Side-chain swaps in a minibinder against methyltransferase type 11

The target was methyltransferase type 11 from Gammaproteobacteria.

Target sequence: MSTDIYQQRASVFFEQYESVTSEQVHAFWLAELNKRDRGVALDVGAGSGRDAKFLAEKGWQVIAVEPSDNLRQLACESATISQVDSTASYHPISWYADSLPALASVKALNQRYDLVLLSAVLMHLSPIEQYQSLTNLSELLIPGGLLVMTLRHGVFTDGRVSYPVDVDALLTLSAALNLKLLLQSQLVTDQLGRNDVRWQTIVLTKD

Starting binder sequence: MSREELERLAREAVEEFERLEREARERGNEKRAAMLRLFRKLVESIVSEGPYEEILEQFEWLASRFGFPVFRRLAERLR

The predicted pose of the binder on its target:
Amino acid sequence: MSTDIYQQRASVFFEQYESVTSEQVHAFWLAELNKRDRGVALDVGAGSGRDAKFLAEKGWQVIAVEPSDNLRQLACESATISQVDSTASYHPISWYADSLPALASVKALNQRYDLVLLSAVLMHLSPIEQYQSLTNLSELLIPGGLLVMTLRHGVFTDGRVSYPVDVDALLTLSAALNLKLLLQSQLVTDQLGRNDVRWQTIVLTKD
Amino acid sequence: MSREELERLAREAVEEFERLEREARERGNEKRAAMLRLFRKLVESIVSEGPYEEILEQFEWLASRFGFPVFRRLAERLR
Repeated sequence: MSTDIYQQRASVFFEQYESVTSEQVHAFWLAELNKRDRGVALDVGAGSGRDAKFLAEKGWQVIAVEPSDNLRQLACESATISQVDSTASYHPISWYADSLPALASVKALNQRYDLVLLSAVLMHLSPIEQYQSLTNLSELLIPGGLLVMTLRHGVFTDGRVSYPVDVDALLTLSAALNLKLLLQSQLVTDQLGRNDVRWQTIVLTKD
Repeated sequence: MSREELERLAREAVEEFERLEREARERGNEKRAAMLRLFRKLVESIVSEGPYEEILEQFEWLASRFGFPVFRRLAERLR
């Protein structure tokens, strides 16, 4: 597999992710985030590190997980530059190569989380993998912790496989896992202008 | 095992989950009925995907995690 292909694809995805702000993407639940005491956050599928940096700048201790070596390297380099330029001190982001559903490296940390962010990840997983993932993430949360999921509804046009995300099924499973629904957004249009793509945010809290 | 045999086993499991769902609804247990509907859909999804070894592992996971006899029996028959 060509290294140039991965470098070019990583850079394209990096630029695409960085073209919208975390404030724009997460506006629906920002008030809930802002009223909570800062703790430890897990950013699963962190991509460019946009959200990980955003959380770190708000005072969270962030553990970021991204399986792509090229994306993770770009993200780590970008976060280092941003920290140097920042007028505020924040925790360095800890980066791991890991993926859902297993999260083996994350589980080995023996860490529980006040916040778990799963932004645009579930559509990459089959239905059983989505449920395995939700089960594993519920075990990583502290009581009262938040699980925030942004869901991409729509197919990929670049050959990547997407799976439908059945929100009613996820909410049914979440109730069995003692995750209560706190917030559920309406479907919103894609900020990159893709006509067949809709976004939704689901916020769950662990009892 | 053949694809046809796998599909037959899946249909048997689907029918059992449908029966259990009806029983749950008759008793007013809507949360249980919703979970049983979800499990029926999972059986259909799992058997449509992947190599046989992956299918068996996924049903073993479900049996371990949720404890429904349907999943245990299905995993045993697939071995």

All structures and outcomes below were predicted computationally, and none was tested by experiment.

Trial 1. M35L, in the binder's second helix, raised predicted affinity. Met35 had rested against target Thr172, Leu173 and Ala176, and leucine kept the contacts with Thr172 and Ala176. No new contact explained the gain, although the shorter, less flexible leucine may have fitted this largely nonpolar patch more readily. The swap was carried forward.

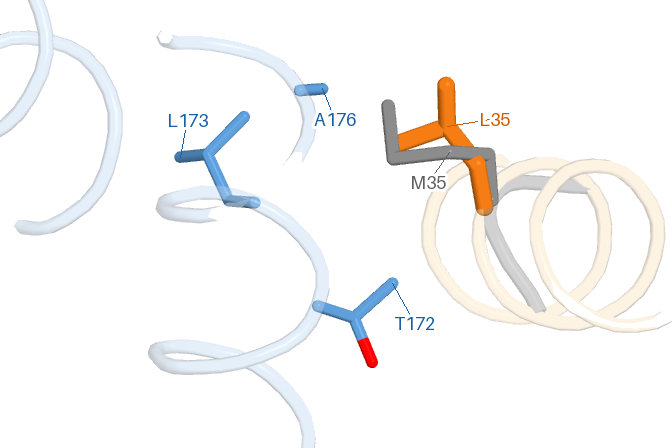
M35L, with the old side chain in gray, the new one in orange, and target Thr172, Leu173 and Ala176 in blue. Only one of the repeated predictions is pictured each time, with dashes for its possible hydrogen bonds; the text follows the consensus of the predictions, so the two can differ.

Trial 2. The swap L38R was far inferior by the score. Leu38, one turn along the same helix, had lain against target Tyr131, Ala169 and Thr172, whereas the arginine variant could not be placed reliably. In this sequence, a long, charged side chain apparently could not replace that hydrophobic packing. Leucine stayed.

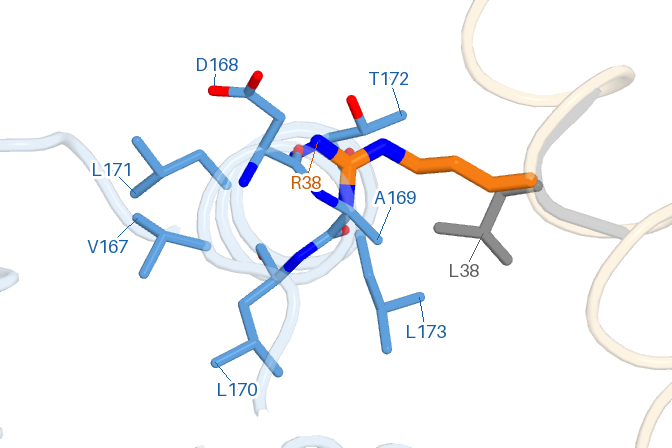
L38R overlaid on the earlier pose, beside target residues Val167 to Leu173.

Trial 3. With R65K, in the third helix, predicted affinity was essentially unchanged. Lysine preserved the contact with target Thr135 and added a salt bridge to target Glu139. The charge pair may have gained little over contact with water, and Arg65 was retained.

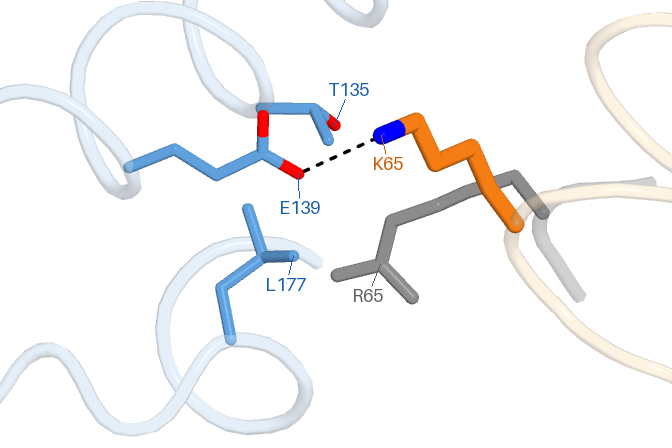
R65K with target Thr135, Glu139 and Leu177.

Trial 4. A34Y and F66W together made the modelled interaction much weaker. Binder Ala34 had grazed target Thr172, and Phe66 in the third helix had leaned on target Leu173. With both enlarged, no dependable binding arrangement emerged. Either new ring might have crowded the interface, and neither was kept.

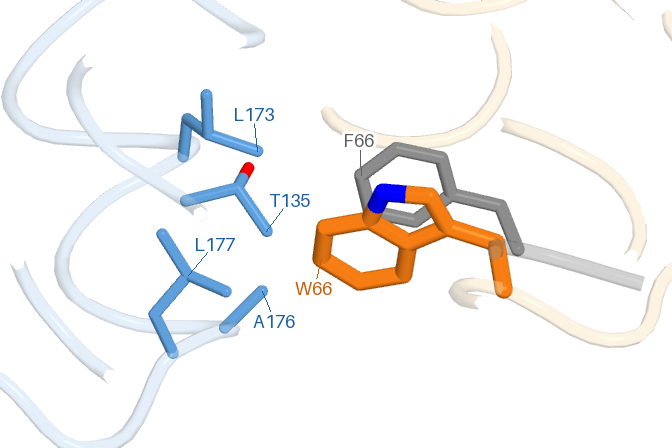
F66W with target Thr135, Leu173, Ala176 and Leu177.

Trial 5. Predicted affinity was far lower with L38Q and L42I. The binder shifted: Gln38 met target Ala169 and Leu173 but missed Tyr131 and Thr172, while Ile42 kept target Ile128 and Tyr131 but lost Pro127. Binder Arg65 and Phe66 also lost their packing. New contacts, including a salt bridge from binder Lys41 to target Asp166, evidently did not compensate. Glutamine's polarity or isoleucine's branching may have disturbed the fit, and both were dropped.

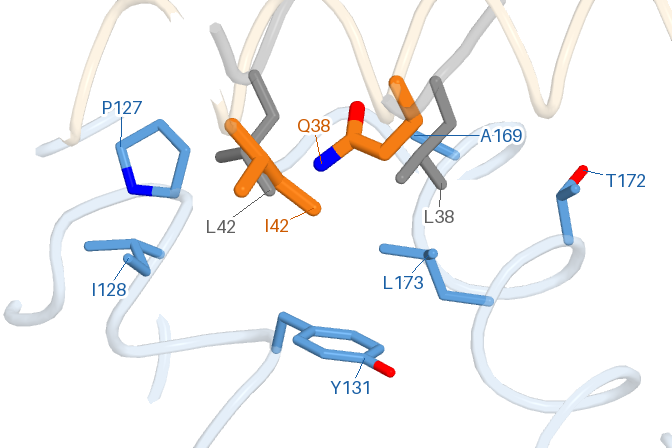
L38Q and L42I with target Pro127, Ile128, Tyr131, Ala169, Thr172 and Leu173.

Trial 6. The pair K31L and Q58D proved superior by the score. In the second helix, Lys31 had lacked a lasting partner, whereas leucine reached target Ala175, plausibly extending the hydrophobic patch. In the third, Asp58 lay against target Ile128 as glutamine had. Binder Ala34 also settled onto target Thr172. The contributions of the two swaps could not be separated, and both were carried forward.

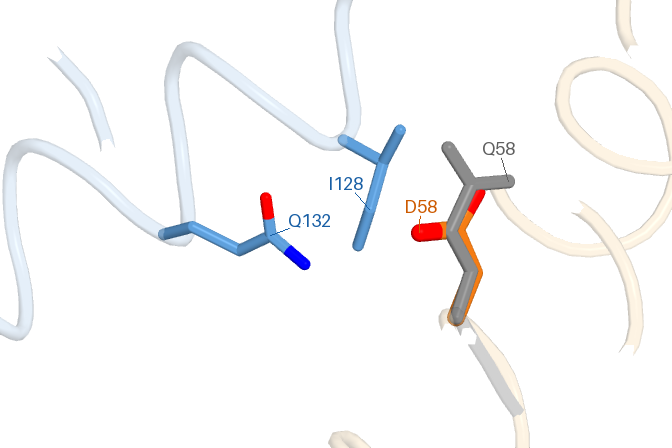
Q58D with target Ile128 and Gln132.

Trial 7. Combining F17L, L38R and E54R strengthened the modelled interaction. Arg38 gave up leucine's contact with target Tyr131, but formed a salt bridge with target Asp166 and lay along Asp168, Ala169 and Thr172. Arg54 in the third helix only brushed target Glu129 and Gln132, and position 17 in the first stayed clear of the target. Binder Phe39 and Trp61 now met target Tyr131, and Asp58 hydrogen-bonded to target Gln132, although Ala34 lost its packing. The contrast with trial 2 suggested that Arg38 depended on the other swaps made here or in trial 6, perhaps because aromatic rings now covered Tyr131. This variant became the best design so far.

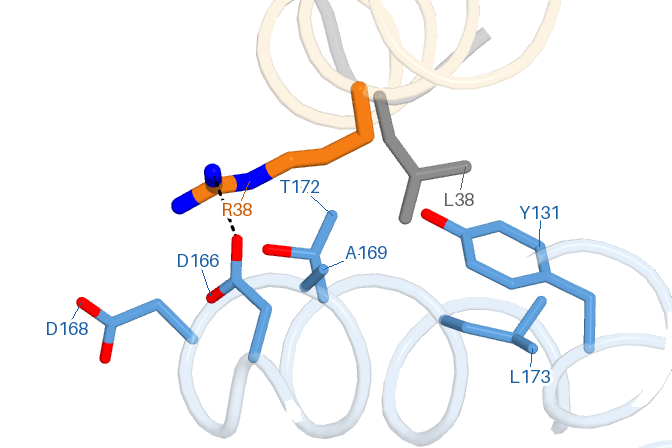
L38R with target Tyr131, Asp166, Asp168, Ala169, Thr172 and Leu173.

Trial 8. L35K with D58L lowered predicted affinity sharply. Leu35 had covered target Thr172, Leu173 and Ala176, and Asp58 had touched target Ile128 and hydrogen-bonded to Gln132. The variant's position on the target was uncertain. A charge on the nonpolar patch, the removal of a hydrogen-bond acceptor, or both could have been responsible. The pair was discarded.

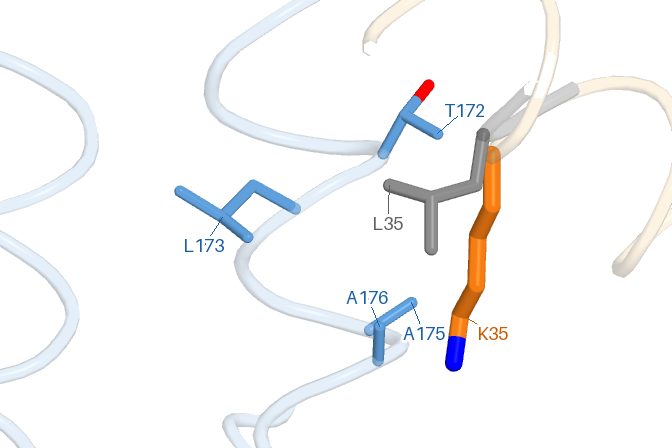
L35K overlaid on the earlier pose, with target Thr172, Leu173, Ala175 and Ala176.

Trial 9. The variant carrying L35I and F66Y was far inferior by the score. Binder Leu35 and Phe66 had both touched target Leu173, and no trustworthy placement remained after the swaps. Moving a branch point and adding a hydroxyl are small changes, so at least one site appeared to demand a close fit. Neither was adopted.

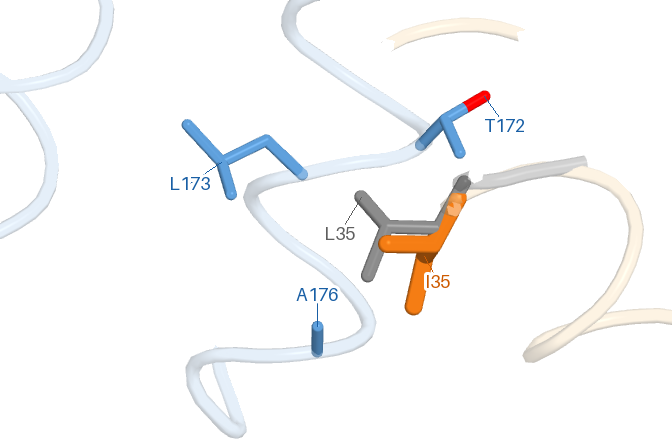
L35I with target Thr172, Leu173 and Ala176.

Trial 10. After R38M and I55T, the modelled interaction was much weaker. Methionine could not form the salt bridge to target Asp166 and instead touched target Pro127 as the binder moved. Binder Leu31 lost target Ala175, and Phe39 slid from target Tyr131 to Ile128. The charge pair may have helped align the binder, although position 55, without a persistent target contact before or after, could have affected the fold. Both swaps were rejected.

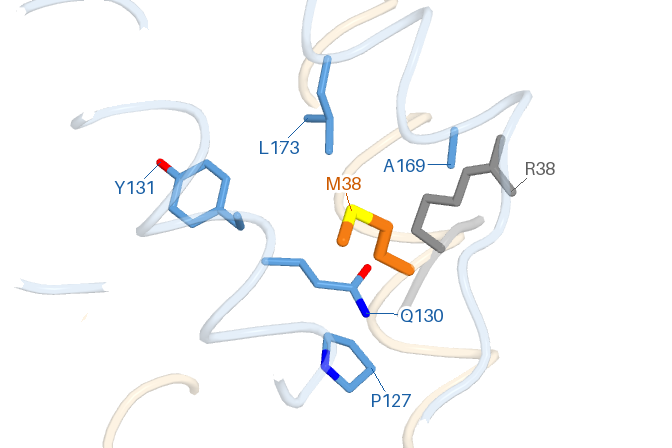
R38M with the earlier binder overlaid on the new pose, showing target Pro127, Gln130, Tyr131, Ala169 and Leu173.

Trial 11. F39W and R54K gave far lower predicted affinity. Phe39 had sat against target Tyr131, while Arg54 had only skimmed target Glu129 and Gln132. The variant yielded no well-defined complex. Tryptophan's bulk was a plausible cause, but it was not tested alone, and both swaps were set aside.

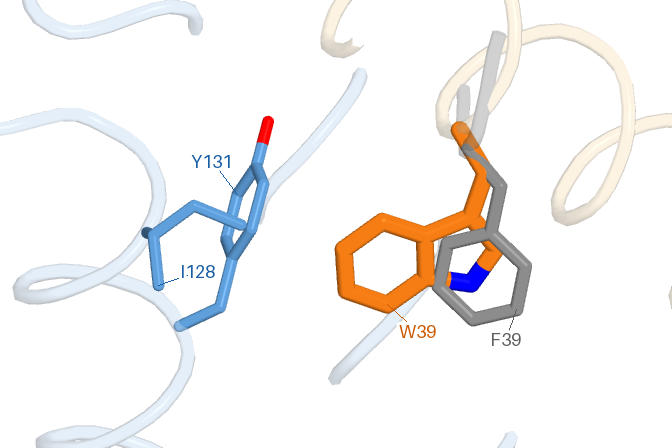
F39W with target Ile128 and Tyr131.

Trial 12. L20I left the design about level by the score. Neither side chain at this first-helix position consistently reached the target, so exchanging similar hydrophobic residues probably mattered little. Leu20 remained.

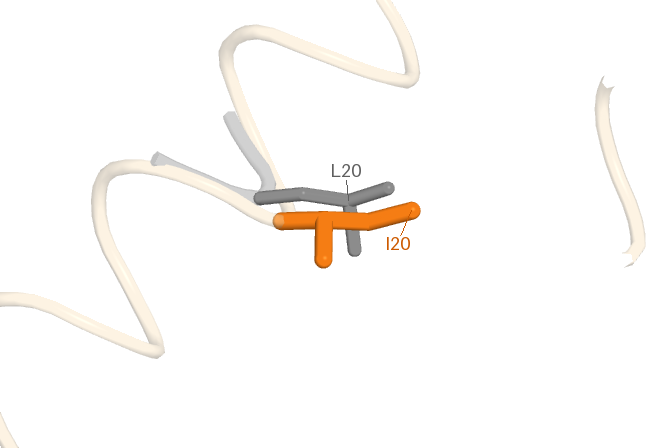
L20I, with no target residue near enough to be drawn.

Trial 13. Together, L31I, S45L and W61H greatly weakened the modelled interaction. Leu31 had contacted target Ala175, Ser45 had adjoined target Pro127, and Trp61 had spanned target Ile128, Tyr131, Gln132 and Thr135. The variant could not be docked with confidence. A smaller, more polar histidine probably could not cover the same surface, though either companion swap may have contributed. None was kept.

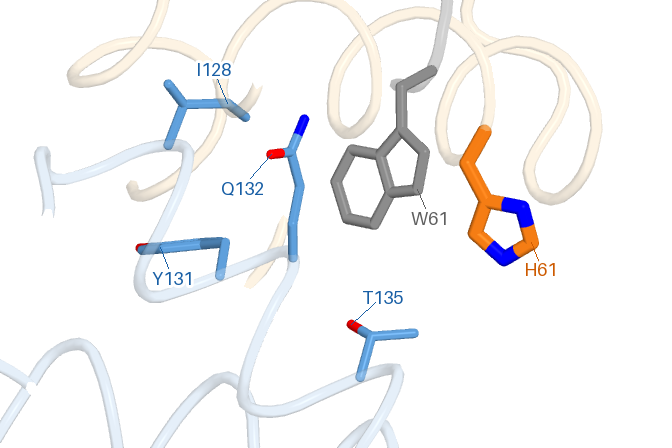
W61H overlaid on the earlier pose, with target Ile128, Tyr131, Gln132 and Thr135.

Trial 14. Predicted affinity stayed about the same with L31W and R38N. Trp31 reached beyond target Ala175 to Thr172 and Ala176, and hydrogen-bonded to the Thr172 backbone. The shorter, neutral Asn38 lost the salt bridge and touched only target Ala169. A gain at one site may have offset a loss at the other. The best design so far was unchanged.

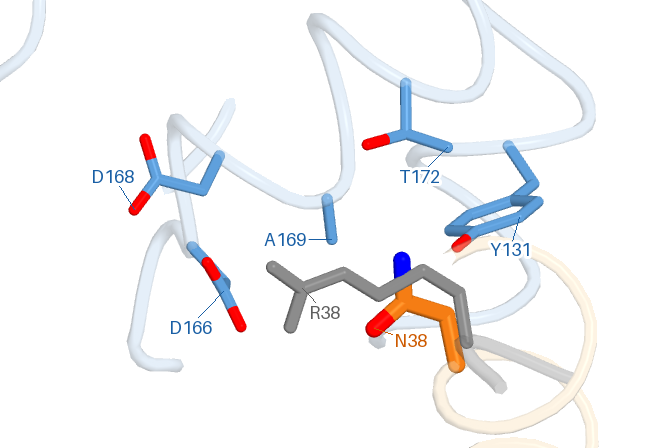
R38N with target Tyr131, Asp166, Asp168, Ala169 and Thr172.

Trial 15. By the score, I46K was far inferior. Ile46, in the second helix, had nestled against target Ile128, which lysine scarcely reached. Placing a charge in this hydrophobic cluster probably cost more than a new contact between binder Leu31 and target Ala176 returned. Ile46 was retained.

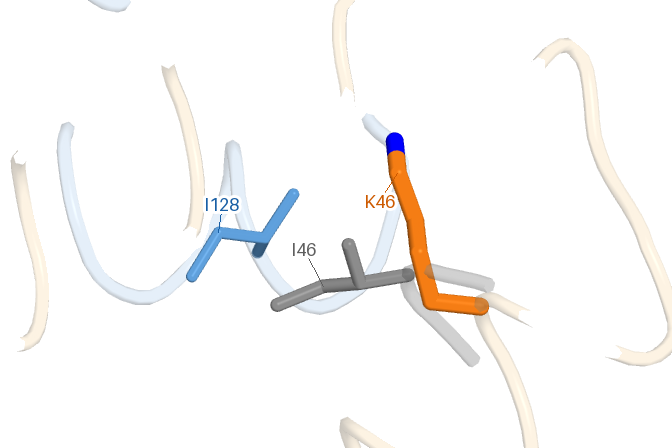
I46K with target Ile128.

The best design overall came from trial 7. It carried F17L, K31L, M35L, L38R, E54R and Q58D, and its predicted affinity was far higher than that of the starting binder.

Final binder sequence: MSREELERLAREAVEELERLEREARERGNELRAALLRRFRKLVESIVSEGPYERILEDFEWLASRFGFPVFRRLAERLR

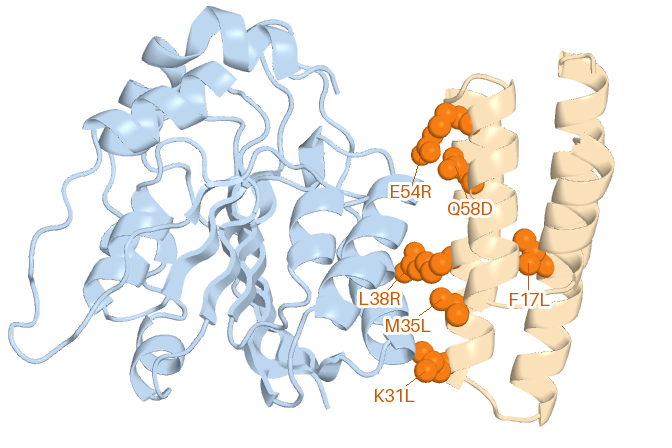
The final complex, with the target in pale blue, the binder in pale orange and side chains differing from the start as orange spheres.

The predictions favored a largely hydrophobic face on the binder's second and third helices. Binder Phe39, Leu42, Ile46, Trp61 and Leu62 covered the target patch around Ile128 and Tyr131, flanked by Ser45 and Arg65 of the binder. Binder Leu31, Leu35 and Phe66 covered the target stretch from Thr172 to Ala176. Polar pairs completed the interface, with binder Asp58 meeting target Gln132 and binder Arg38 meeting target Asp166. That arginine was favored only alongside other swaps, and asparagine did about as well when accompanied by Trp31.

The clearest change to avoid was lysine at binder position 46. The predictions also disfavored combinations containing lysine or isoleucine at 35, larger rings at 39 or 66, or histidine at 61, although none of these was tested alone. Overall, they favored preserving closely fitted nonpolar packing, and an extra salt bridge was not enough by itself to raise predicted affinity.